Recognition of a bacterial DUF3303 domain by a helical minibinder

The site on this DUF3303 domain-containing protein posed a problem of mixed chemistry. Aliphatic side chains lay among amides and carboxylates on a helix and its neighboring loops, so a partner had to cover nonpolar surface while accommodating the polar groups beside it. A 93-residue minibinder was edited against this site, each round starting from the best design so far, called the working design. All structures and effects described here were computed, and none was confirmed by experiment.

Target sequence: MKKFMVIETFRSGCKDLVYKRFEEKGRLLPQGLNFVESWLEKDGKRCFQLMETNNFSLFEIWIQNWNDLVDFEVIEIGEKPRAK

Starting binder: NREKEIRRALKLLKKLKREEKDPKAFELFNYIIIFIYLTEIEDKTNLKQVVKKFKKLKKSIFEKVKKEVEKKADEEEIKIFNEYYDKIIKKIN

This is the structural model for those sequences.
């Protein structure tokens, strides 16, 4: 499965609405797009979310469920960096 | 070409979704947009899930959304919308 880092920026005043929709409806993921893990930025303005899929088009579909509340950037993850 | 026509119809539908104040009409706009995307990528599994969402919505909401599109769409946009709308109606009957 290809891996992606999704940067989710809450639109102004929408953070609580995101959590409310999540509680009521879940992540609203299409079949074939998988959630792995997420982390909230320390100031709470953004969420960094690790996801997997072999079909990049599923992001467009999933984003429709959230793009009234959240701005998205989807970045494909390559190989692990070398440790120093 | 047809891809450009679909993208133009989707742009209108996304605008109407963004402006919609009725939560049920907002939901229907959302799933029509998703249905169009899923149809174009031929994702039969996810299409079945969206059809289940359509079946839970009242006929009056479908009529409302159709009228809103008819007020704002030009001839090209309404032709594309009606193609997908008719497919949806056939699947929920």

Round 1. Relative to the starting design, Phe26 to Met with Asn30 to Thr was predicted to bind far worse. Both positions lay on the binder's second helix, where Phe26 had rested against target Asp68 and Asn30 had hydrogen bonded to target Asn65. The variant could not be placed reliably on the target. Threonine may have been too short to replace the amide, although the loss of the aromatic ring could also have mattered.

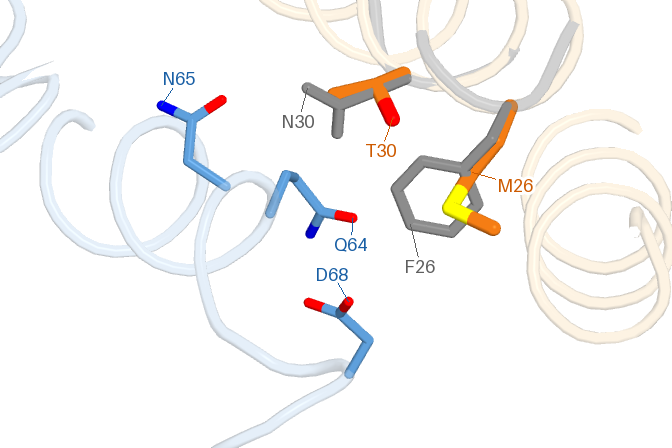
Asn30 to Thr and Phe26 to Met, overlaid on the earlier pose near target Gln64, Asn65 and Asp68, with old side chains gray, new ones orange and target residues blue. These views use one predicted model apiece and draw its polar contacts as dashes; the discussion ignores those that don't recur across predictions.

Round 2. The combination of Lys14 to Arg, Tyr37 to Phe and Leu38 to His severely hurt predicted binding. Lys14, on the first helix, had formed a salt bridge with target Glu60. On the second helix, Tyr37 had hydrogen bonded to that carboxylate while lying against target Ile61 and Gln64, and Leu38 had also met Ile61. No dependable complex emerged. The positive charge survived, but a hydroxyl was lost and a polar ring was introduced at a hydrocarbon contact.

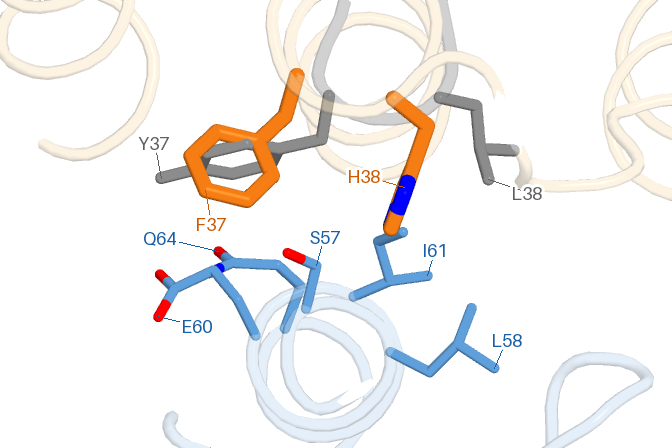
Tyr37 to Phe and Leu38 to His, overlaid on the earlier pose near target Leu58, Glu60, Ile61 and Gln64.

Round 3. Applied to this binder, Asn30 to Met with Tyr37 to Phe was predicted to be highly detrimental. The edits removed the groups that had hydrogen bonded to target Asn65 and Glu60, and the binder's position became uncertain. Nonpolar replacements may have left those partners poorly satisfied, but the pairing did not show whether either bond was needed individually.

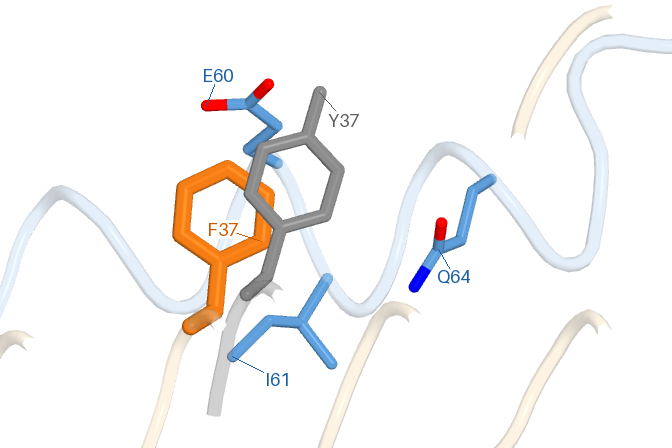
Tyr37 to Phe beside target Glu60, Ile61 and Gln64.

Round 4. Compared with the working design, Lys17 to Val with Leu38 to Phe was expected to bind much more weakly. Lys17 had reached from the first helix to hydrogen bond with the backbone of target Gln64, which a valine side chain cannot do. Phenylalanine kept position 38 nonpolar, but its rigid ring may have fitted poorly against target Ile61. The model settled on no clear arrangement.

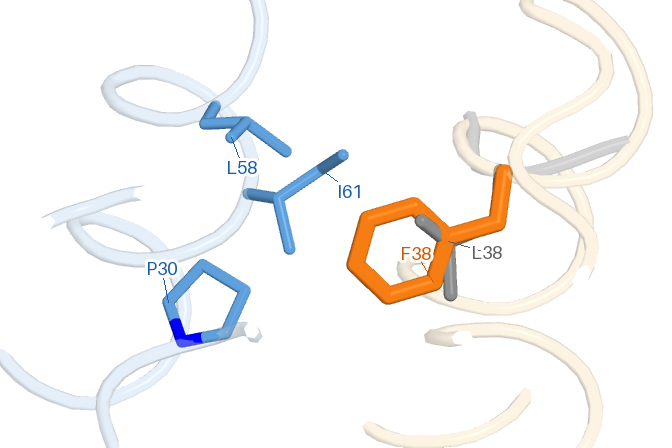
Leu38 to Phe, overlaid on the earlier pose near target Pro30, Leu58 and Ile61.

Round 5. Changing Asn30 to Ser and Leu38 to Val did great harm to modelled binding. Each edit kept the general character of its residue but shortened it, and the docking became unreliable. Reach may therefore have mattered as well as polarity, whether toward target Asn65 from position 30 or toward target Ile61 from position 38.

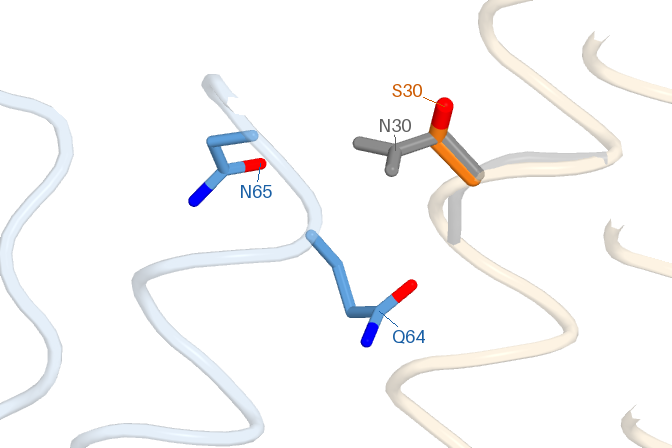
Asn30 to Ser, overlaid on the earlier pose near target Gln64 and Asn65.

Round 6. In this binder, Lys14 to Glu with Asp43 to Glu was predicted to be strongly unfavorable. The first edit replaced the salt bridge partner of target Glu60 with a like charge. The second lengthened a loop residue that had only grazed target Leu58. Repulsion was the simpler explanation, though no trustworthy structure was obtained to support it. The starting sequence remained the working design.

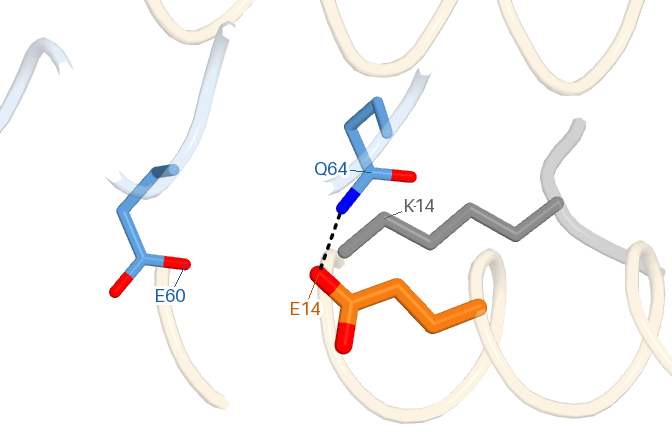
Lys14 to Glu beside target Glu60 and Gln64.

Round 7. Relative to the working design, Tyr37 to Leu, Ile41 to Met and Thr45 to Ile together were predicted to bind better. Leu37 gave up the hydrogen bond to target Glu60 and the contact with Gln64, but still lay against Glu60 and Ile61. Met41 kept its predecessor's contact with target Ser57 and extended to Ile61. On the third helix, Ile45 met target Gln31 as threonine had.

Better aliphatic coverage of target Ile61 plausibly contributed, and the tyrosine hydroxyl was evidently dispensable in this combination. All three edits were carried forward. In the new model, binder Arg7 formed a salt bridge with target Glu60, Lys14 only brushed the target, and Lys17 also hydrogen bonded to target Asn67.

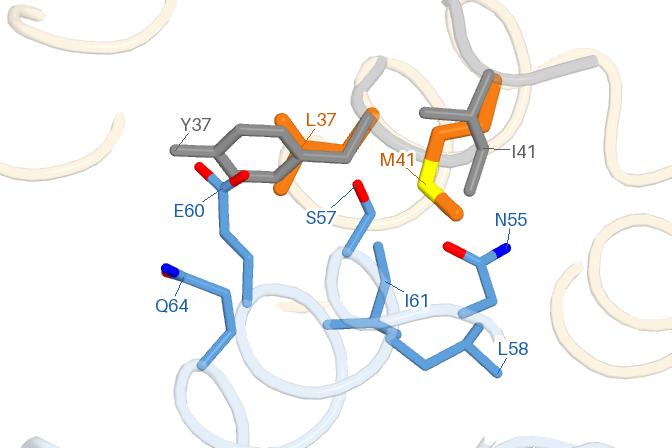
Tyr37 to Leu and Ile41 to Met among target Ser57, Leu58, Glu60, Ile61 and Gln64.

Round 8. The set Lys14 to Phe, Asn30 to Gly and Leu38 to Thr sharply reduced predicted binding. Lys14 had been marginal, so suspicion fell more on the other positions. Glycine removed the amide that bonded to target Asn65 and tends to destabilize helices, while threonine offered target Ile61 less hydrocarbon. The complex was left poorly defined.

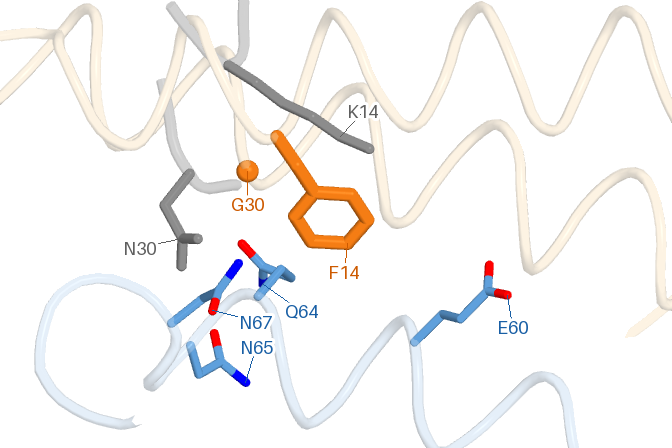
Lys14 to Phe and Asn30 to Gly near target Glu60, Gln64, Asn65 and Asn67.

Round 9. Applied together, Phe26 to Arg, Ile34 to Thr and Asn46 to Leu were predicted to be very damaging. Phe26 had contacted target Asp68, and Ile34 had packed against target Ile61 and Gln64. Asn46, on the third helix, had lain against target Pro30 and Gln31 and hydrogen bonded to the Gln31 backbone. No credible binding mode remained. Any attraction between arginine and Asp68 apparently failed to offset the loss of nonpolar surface or of the amide.

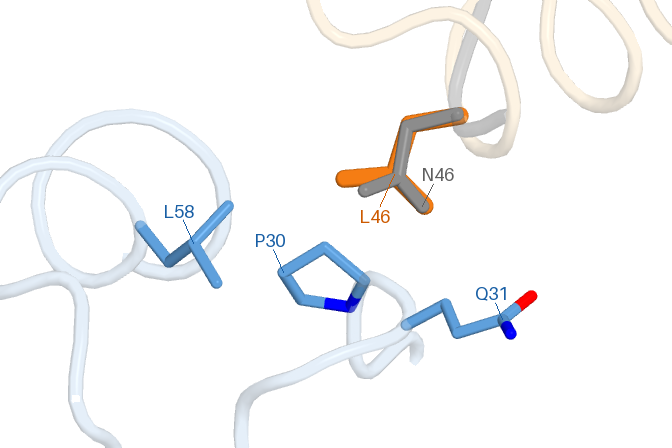
Asn46 to Leu, overlaid on the earlier pose near target Pro30, Gln31 and Leu58.

Round 10. Against the working design, Lys17 to Tyr, Leu38 to Lys and Asn46 to Asp were together expected to bind far worse. The edits removed the amine that bonded to target Gln64 and Asn67, and put a charge beside target Ile61. Aspartate kept asparagine's shape but could not donate a hydrogen bond, a possible handicap at the backbone of target Gln31. Any of these might explain why the binder found no secure placement.

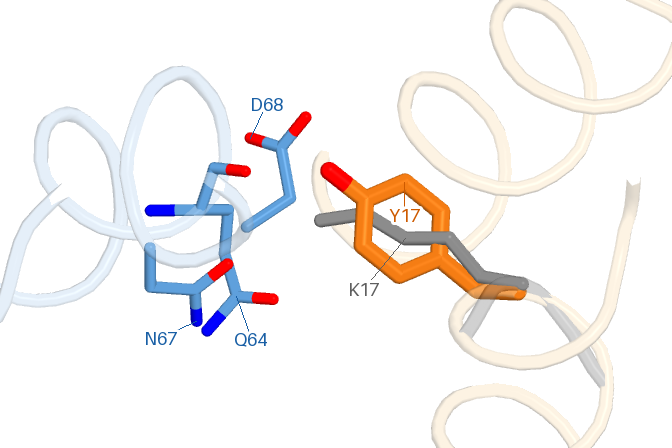
Lys17 to Tyr, overlaid on the earlier pose near target Gln64, Asn67 and Asp68.

Round 11. The change of Arg7 to Tyr, Lys17 to Thr and Leu37 to Gln badly hurt computed binding. The first helix lost both the charge paired with target Glu60 and the long donor that reached target Gln64 and Asn67. Glutamine also made the contact with target Ile61 more polar. The resulting geometry was too uncertain to separate these effects.

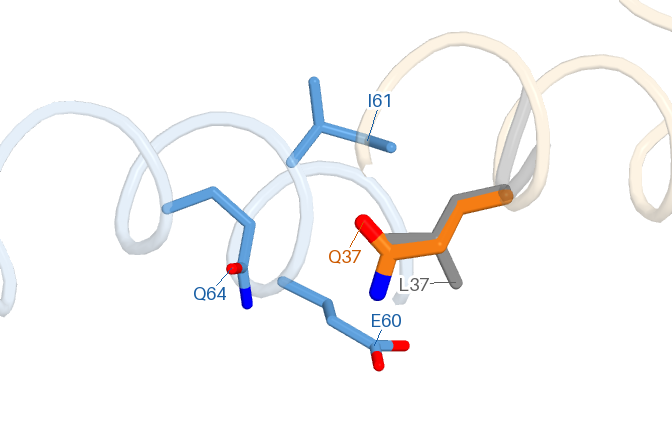
Leu37 to Gln, overlaid on the earlier pose near target Glu60, Ile61 and Gln64.

Round 12. Introduced into this binder, Lys14 to Arg with Leu38 to Gln was predicted to be deeply detrimental. Arginine conserved the charge at a position that scarcely met target Glu60 and Gln64, whereas glutamine replaced a hydrocarbon partner of target Ile61 with an amide. The orientation was again unresolved. The edit at 38 seemed the likelier cause, although arginine was never tested alone.

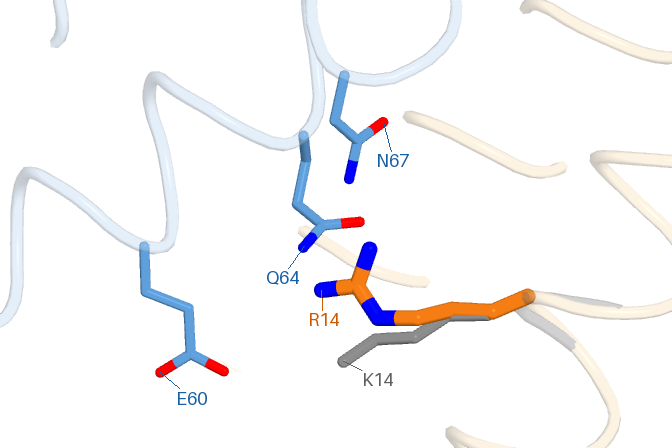
Lys14 to Arg, overlaid on the earlier pose near target Glu60, Gln64 and Asn67.

Round 13. Relative to the working design, Leu12 to Val with Ile45 to Lys was predicted to bind better. Position 12, on the first helix, had no consistent target contact before or after. Lys45 lay against target Gln31 as isoleucine had, perhaps using its methylene chain while leaving its amine solvated. Elsewhere, binder Met41 gained contact with target Leu58. That added packing may have helped, but could not be assigned to either edit. Both were retained.

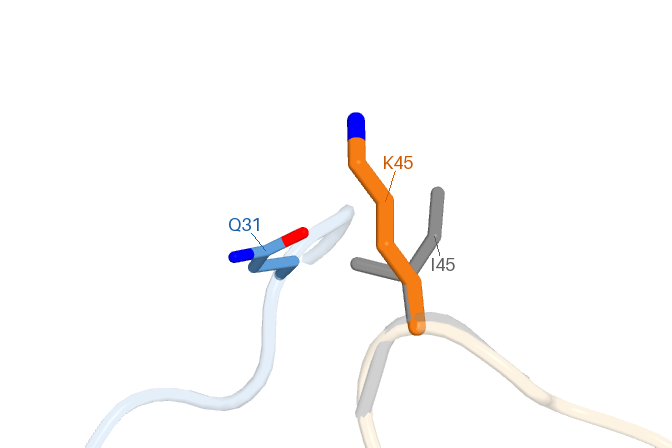
Ile45 to Lys beside target Gln31.

Round 14. The change of Ile6 to Val and Tyr31 to Asn helped predicted binding. Position 6, on the first helix, stayed clear of the interface. On the second helix, Tyr31 had only skimmed target Asn65, and its replacement made no lasting contact. Binder Asn30 gained a hydrogen bond to target Gln64, while Lys17 lost its bond to target Asn67. The edited residues' own contacts did not explain the gain, which may have reflected a small resettling of the helices. Both edits entered the working design.

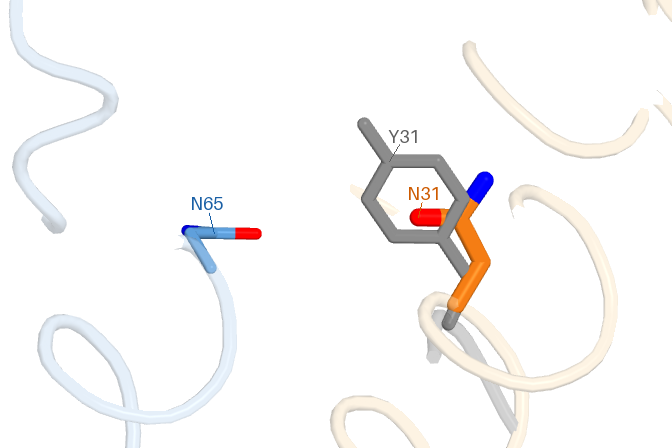
Tyr31 to Asn near target Asn65.

Round 15. Applied to this binder, Asn30 to Leu with Lys45 to Glu was predicted to be highly unfavorable. Here the model still gave interpretable contacts. Leu30 lay against target Gln64 and Asn65 but could not make asparagine's hydrogen bonds to them, and binder Lys17 regained its bond to target Asn67. Position 45 by now made only glancing contact with target Gln31, as either lysine or glutamate. The result suggested that filling the space at 30 was no substitute for hydrogen bonding, though the charge reversal may have contributed.

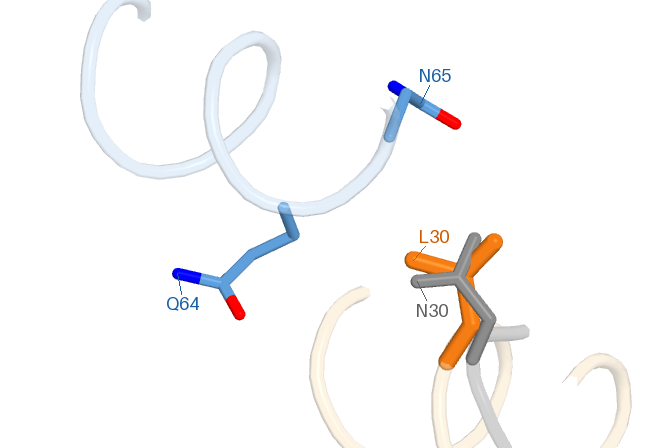
Asn30 to Leu against target Gln64 and Asn65.

Round 16. Compared with the working design, Arg7 to Val with Asn46 to Glu was expected to bind much less well. Valine could not keep the salt bridge to target Glu60, and glutamate brought extra length and a negative charge to the snug contact with target Pro30 and Gln31. With polar anchors altered on both the first and third helices, no convincing complex was found.

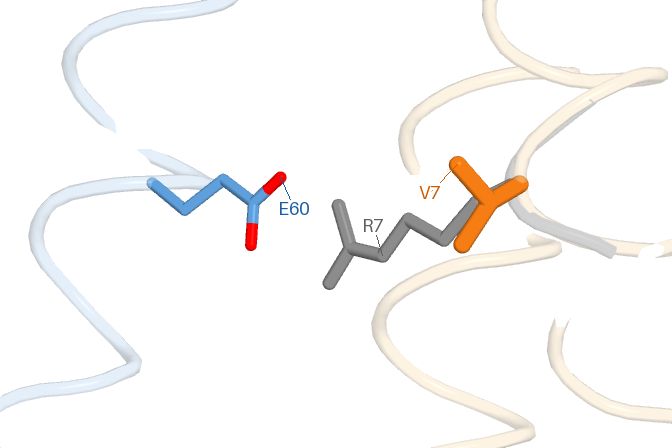
Arg7 to Val, overlaid on the earlier pose near target Glu60.

Round 17. Changing Asn30 to Gly and Lys45 to Pro greatly hurt modelled binding. Glycine forfeited the hydrogen bonds to target Gln64 and Asn65. Proline replaced a residue that hardly met target Gln31, but it lacks a backbone NH and could have distorted the third helix. The binder's placement could not be established, and the edits were discarded.

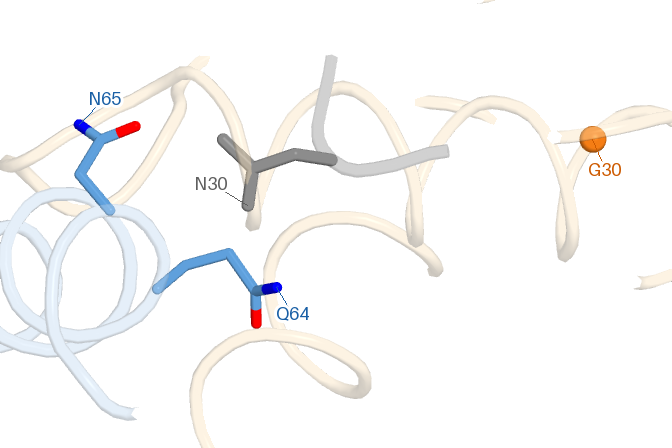
Asn30 to Gly, overlaid on the earlier pose near target Gln64 and Asn65.

The best design overall came from round 14 and carried Val6, Val12, Asn31, Leu37, Met41 and Lys45. It was predicted to bind far better than the starting binder, with a confidently modelled interface.

Final binder: NREKEVRRALKVLKKLKREEKDPKAFELFNNIIIFILLTEMEDKKNLKQVVKKFKKLKKSIFEKVKKEVEKKADEEEIKIFNEYYDKIIKKIN

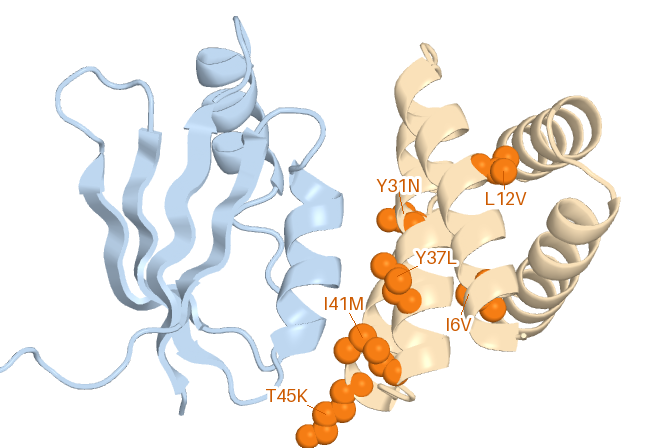
The whole final complex, with the target pale blue, the binder pale orange and side chains that differ from the start as orange spheres.

Because edits always came in groups, the preferences of individual positions remained inferences. The predictions favored an aliphatic center on the binder's second helix, with Leu37, Leu38 and flexible Met41 around target Ile61, and Met41 also reaching Ser57 and Leu58. Beside them, binder Ile33 and Ile34 covered target Gln64, and Phe26 met target Asp68. Smaller, aromatic, polar and charged replacements for Leu38 all appeared only in much poorer variants.

Around this center, the predictions favored polar groups of the right length. On the binder these were Asn30 for target Gln64 and Asn65, Asn46 for the backbone of target Gln31, Lys17 for the backbone of target Gln64, and Arg7 for target Glu60. Position 45 accommodated threonine, isoleucine or lysine. The changes they disfavored were shortening these anchors or making them nonpolar, placing acids at 46 or facing target Glu60, adding polarity against target Ile61, and putting glycine or proline into the contacting helices.